Q: The target is L-rhamnose mutarotase from Bacillales.

Target sequence: MNATRQTMIRTAKLQPDKVDLYQKLHDGIPDINLKHMREAGIVSLRIFREGLTLFMIVETDSALEVSDRVVARELEERWHRLTGDCFAEFWTDANEIFNFSGT

Starting nanobody, numbered sequentially: QVQLVESGGGLVQPGGSLRLSCAASGRTFRLYEMNWVRQPPGKGLEWVSGINPNGNSTTYADSVEGRFTIIRDNDKKMVYLQMTSLKTEDTAVYYCARTSMFTPKLYYEGQGTQVTVSS

This is the structural model for those sequences.
Amino acid sequence: MNATRQTMIRTAKLQPDKVDLYQKLHDGIPDINLKHMREAGIVSLRIFREGLTLFMIVETDSALEVSDRVVARELEERWHRLTGDCFAEFWTDANEIFNFSGT
Amino acid sequence: QVQLVESGGGLVQPGGSLRLSCAASGRTFRLYEMNWVRQPPGKGLEWVSGINPNGNSTTYADSVEGRFTIIRDNDKKMVYLQMTSLKTEDTAVYYCARTSMFTPKLYYEGQGTQVTVSS
């Protein structure tokens, strides 16, 4: 197992009338937000939805982090405000209870 | 404009206790991971503790685990650090800091609060 790589899983719930808006926000996520994620060493970030429940899986590799990166904090704050207003229940951590690797 | 304000520091003897407070503003508070970091005299920043957005997962540096407890109150927009069994090496300026899971970089925005552990 690579010591610089980590996986995090979180869940949240959307308000019923915010499902379409949440999708539209992510369809148009600004390039600067994507740049921030890449420079932070995020290799993959995926969000799945079933009904109102969101499942987010984030894979990071600290070896890929740009140590002198600059984050546009006001744009990050705006993103959280827009997406956060869609939640009925905010992100909570999930624990891994089983792992099988076939390779 | 300051959005995080630390308080509760002071002078305490080894073995003593203190509770630090961090007052935050803005309706996005509960979306951020919150952290305590510290800067000992003449040294760089050292991460102390973190807590996830809804408060059900906490992490600690090895040097403080078992002695410090991080707590958040999302309704009051407060983060606390309950410190017990204080040691002289805990002497530092303590800052609260927020991170985002989308841009996990620590920024501290307040002036911090001085903790001095001395006999």

A: Every structure and binding outcome here comes from computation rather than experiment.

Q: What does Y107→D do in the binder's CDR3 loop?

A: It reduces predicted binding. Tyrosine lies against target V71 and R73 and hydrogen-bonds to the V71 backbone. With aspartate, the model cannot place the binder reliably, so the ring's value is only an inference.

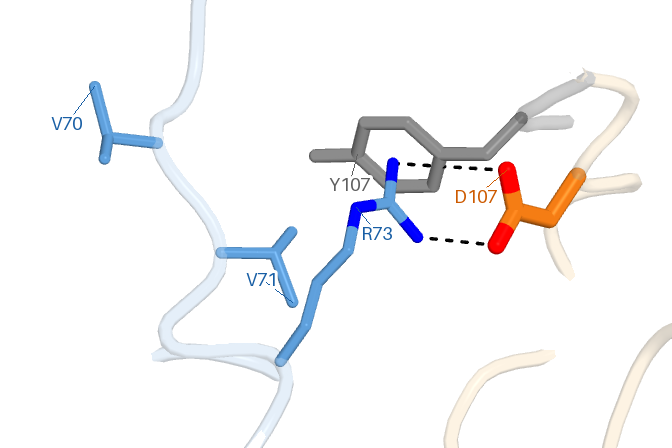
Y107→D near target V71 and R73, with the old side chain gray, the new one orange and target residues blue. Each close-up shows one of several predicted models, with close polar atoms joined by dashes; the text goes by what most predictions agree on, which may be fewer bonds.

Q: What about T28→Q, E33→K and P104→D together?

A: Predicted binding is greatly reduced. Originally, T28 hydrogen-bonds to target E77, E33 forms a salt bridge with target R10, and P104 touches target A40. Lysine might repel R10, but this candidate has no dependable structure, and no mutation can be singled out.

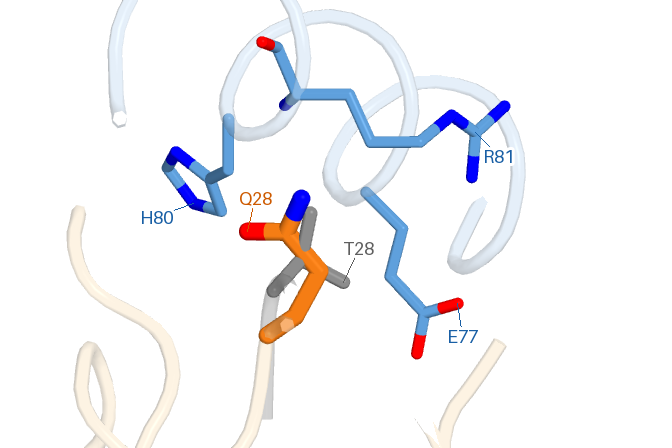
T28→Q beside target E77, H80 and R81.

Q: And R27→N in CDR1?

A: This candidate is less likely to bind, by the model. Its placement is uncertain, but asparagine cannot keep arginine's salt bridge to target D85. That attraction may outweigh the like charge of nearby target R81.

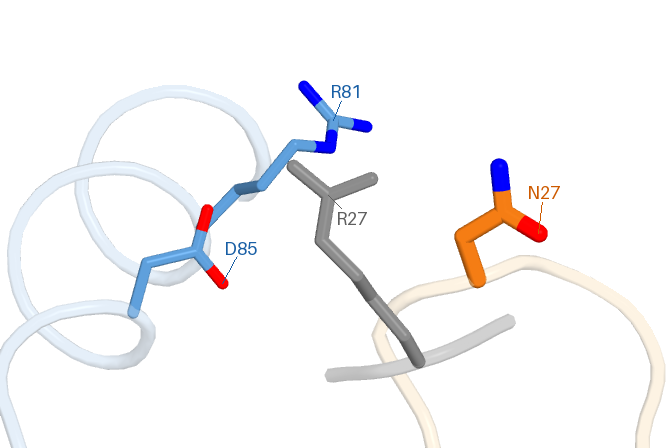
R27→N beside target R81 and D85.

Q: How does S57→K in CDR2 fare?

A: Predicted binding is improved, making this the reference, the design to beat. Serine only grazes target D93, whereas the longer lysine rests against it. A positive charge plausibly suits that acidic loop residue, although no salt bridge appears.

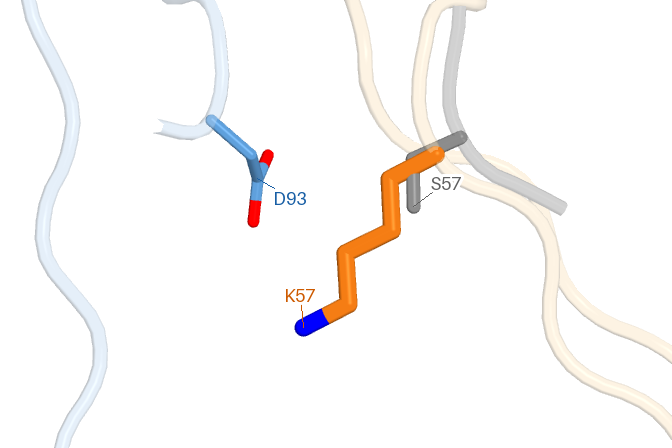
S57→K beside target D93.

Q: What happens with R27→M, R30→Q and F102→H?

A: They reduce predicted binding. M27 loses the salt bridge to target D85, while Q30 still touches target F90. Where F102 meets target M37, L45, M56 and H80, histidine keeps only M37. A polar ring probably suits this largely hydrophobic patch less well, though its effect is not isolated.

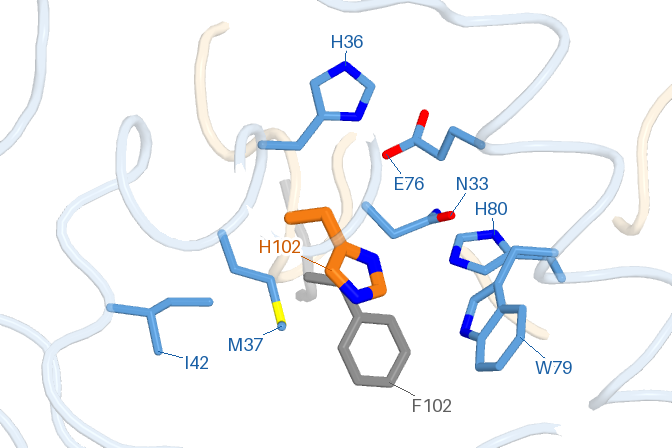
F102→H among target M37, W79 and H80.

Q: What about L31→Y in CDR1?

A: The model makes this candidate more likely to bind, and it becomes the reference. Tyrosine keeps leucine's contacts with target H80, G84 and F90 but loses F87. Its new hydrogen bond to the G84 backbone may explain the gain, though contacts elsewhere also shift.

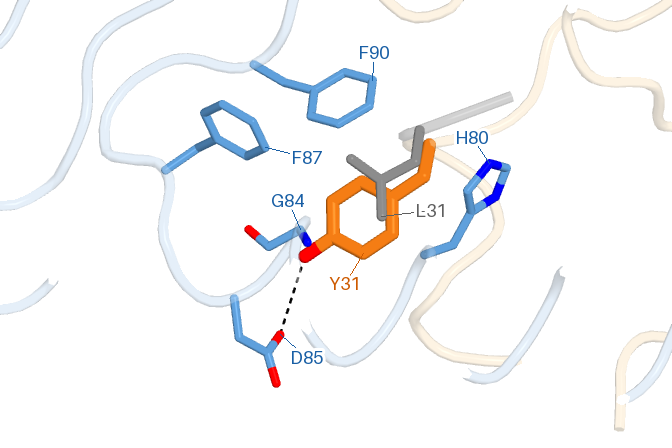
L31→Y among target H80, G84, F87 and F90.

Q: And next door, Y32→K?

A: Predicted binding is sharply reduced. Tyrosine hydrogen-bonds to target E77 and leans on H80 in the same helix. Lysine yields no trustworthy arrangement, suggesting that a charge complementary to E77 cannot replace the ring and hydroxyl.

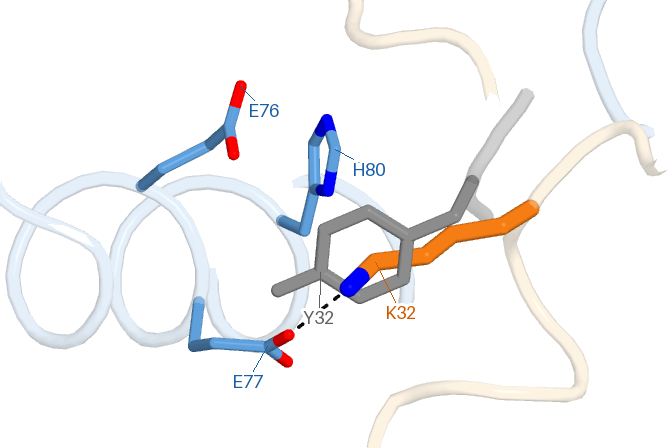
Y32→K beside target E76, E77 and H80.

Q: What does P104→R do in CDR3?

A: It improves predicted binding and joins the reference. Proline rests on target R69. Arginine hydrogen-bonds to R69 through its backbone, reaches target A40 and T60, and bonds to the A40 backbone. Its reach probably helps, as may a new salt bridge between binder K57 and target D93.

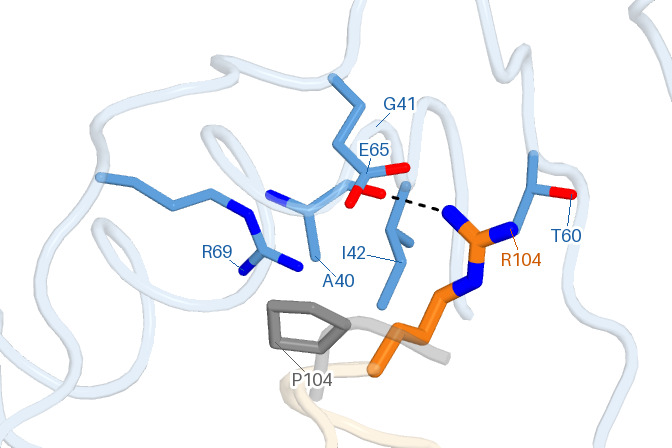
P104→R near target A40, T60, E65 and R69, with the old binder overlaid on the new pose.

Q: How about Y31→T, N54→A and M101→Q?

A: Predicted binding is improved, and all three enter the reference. T31 trades the hydrogen bond to target G84 for one to H80. A54 gives up a bond to target T92 but pairs backbone to backbone with W91. Q101 leaves target M8 and M56, hydrogen-bonds to R10 and touches W91. These polar contacts may fit better, but the credit cannot be divided.

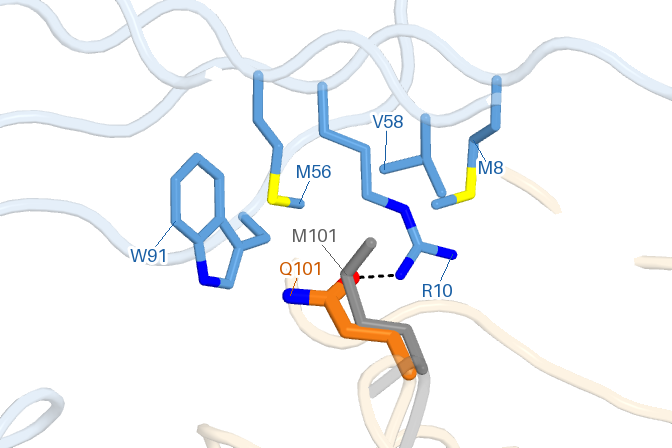
M101→Q among target M8, R10, M56 and W91.

Q: What follows from T31→V, Y32→F and S100→R?

A: The candidate is far less likely to bind, by the model. Each mutation removes a hydroxyl: T31 and S100 hydrogen-bond to target H80 in the reference, and Y32 to target E77. Lost bonds or arginine's bulk could be responsible, but no reliable structure shows which.

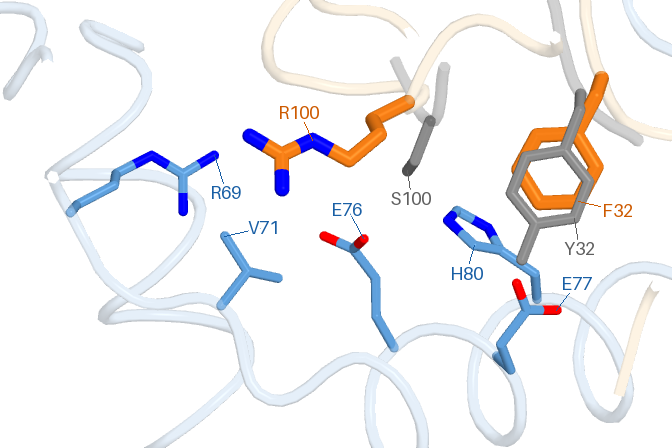
S100→R and Y32→F near target E76, E77 and H80.

Q: And T31→Y, E33→D and Y107→D?

A: Together they reduce predicted binding. Y31 swaps the hydrogen bond to target H80 for one to G84. The shorter D33 keeps the salt bridge to target R10 but loses its packing there. D107 gains a salt bridge to target R73, so an added charge pair does not guarantee a better candidate.

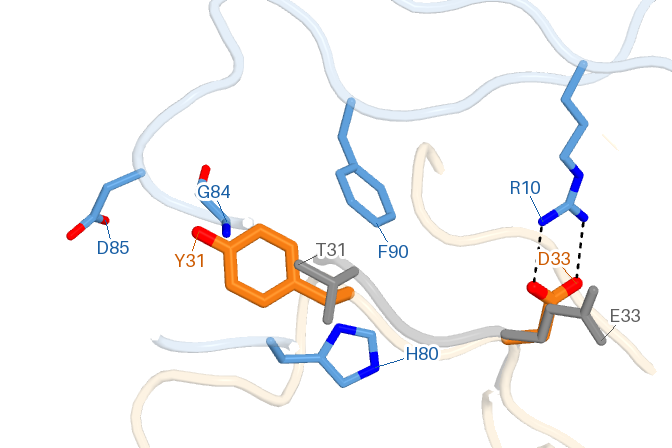
T31→Y and E33→D near target R10, H80, G84 and F90.

Q: What about T28→H, T31→L and N56→R?

A: Predicted binding is greatly reduced. H28 leaves target E77 and H80 for G84, D85 and F90. L31 lacks the hydrogen bond to target H80, and R56 bonds to target T92 instead of D93. Binder Y32 also loses its bond to E77, suggesting that CDR1 shifts along the helix.

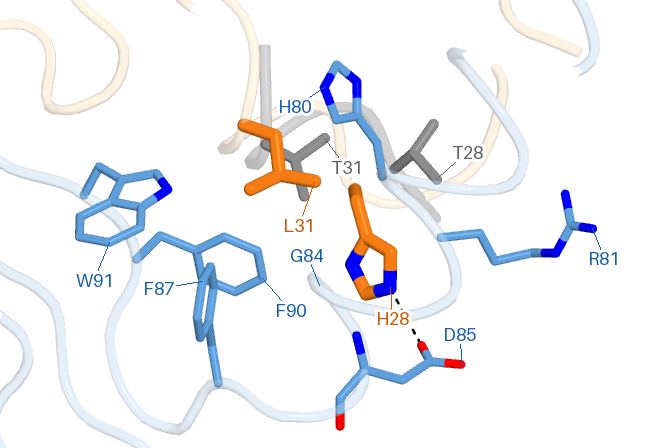
T28→H and T31→L near target H80, G84, D85 and F90.

Q: How does N52→S in CDR2 compare?

A: Predicted binding is essentially unchanged, so the reference keeps N52. Asparagine hydrogen-bonds to target D93, which serine hardly reaches. Binder N56 now settles against D93, perhaps compensating.

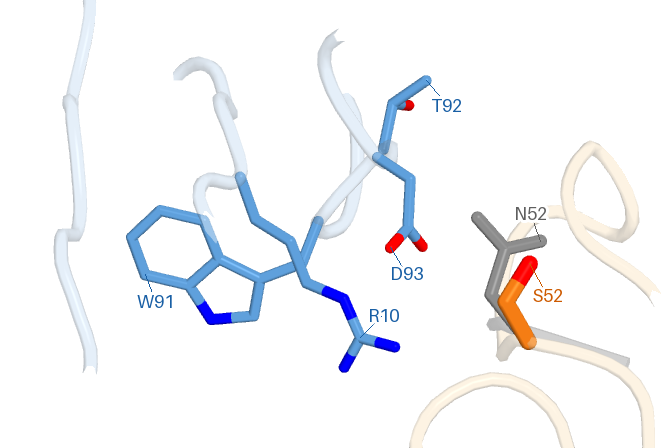
N52→S near target R10, W91 and D93.

Q: And S100→T in CDR3?

A: By the model, it is much less likely to bind. Threonine hydrogen-bonds to target E76 instead of H80, and binder T28 loses its hold on target E77 and H80. The extra methyl group may crowd this spot and displace the neighboring loop.

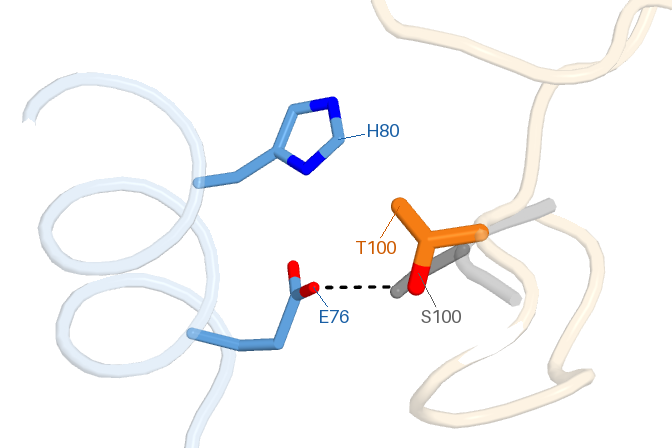
S100→T beside target E76 and H80.

Q: What does F102→Y do?

A: It leaves predicted binding about the same, and F102 stays. Tyrosine keeps target M37, L45, W79 and H80 but loses M56. The ring appears to do the work, with no evident benefit from the hydroxyl.

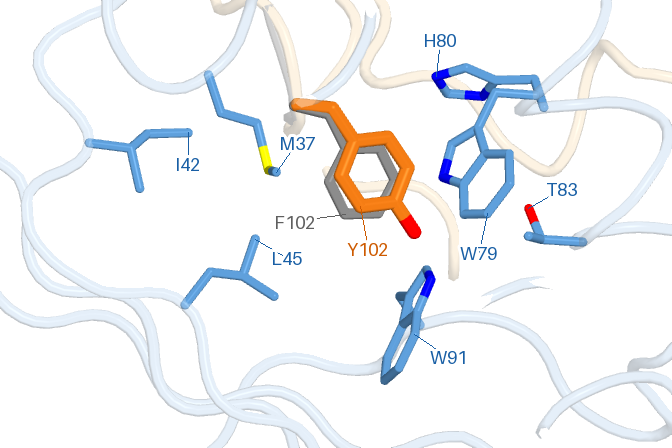
F102→Y among target M37, L45, W79 and H80.

Q: And Y107→H?

A: Predicted binding is practically unchanged, so the reference stands. Histidine lies against target R73 as tyrosine does and adds a hydrogen bond to target E76. Either ring seems adequate here.

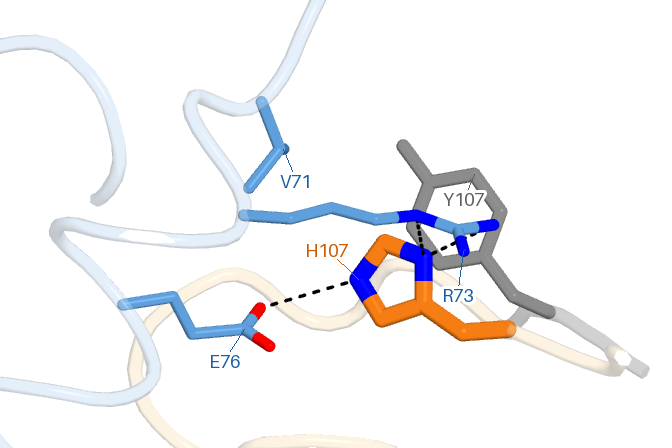
Y107→H near target V71, R73 and E76.

Q: Which design is best overall?

A: The reference carrying L31→T, N54→A, S57→K, M101→Q and P104→R, whose predicted binding is greatly improved over the start.

Final sequence: QVQLVESGGGLVQPGGSLRLSCAASGRTFRTYEMNWVRQPPGKGLEWVSGINPAGNKTTYADSVEGRFTIIRDNDKKMVYLQMTSLKTEDTAVYYCARTSQFTRKLYYEGQGTQVTVSS

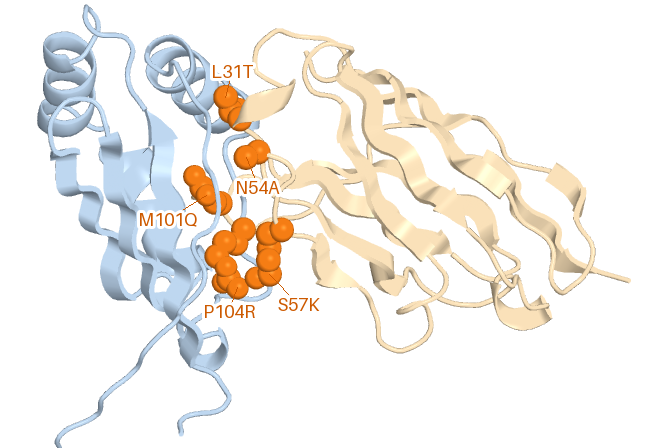
The final complex, with the target pale blue, the binder pale orange and side chains that differ from the start as orange spheres.

Q: What does this target want from a binder?

A: Along the target helix bearing E77 and H80, the predictions favor hydroxyl side chains: binder T28, T31, Y32 and a small S100. The hydrophobic patch around target M37 and L45 suits phenylalanine or tyrosine at 102, and target R73 suits a ring at 107.

Around these, they favor complementary charges: binder R27 for target D85, E33 for target R10, and K57 near target D93. Binder R104 reaches target A40 and, in the final model, forms a salt bridge with target E65. Binder A54 and Q101 add hydrogen bonds, though their benefit is seen only together with T31.

The predictions argue against lysine at 32, enlarging S100, removing the charge at 27 and placing aspartate at 107. Larger residues at 28, lysine at 33 and histidine at 102 also look unfavorable, but that evidence comes only from combined mutations.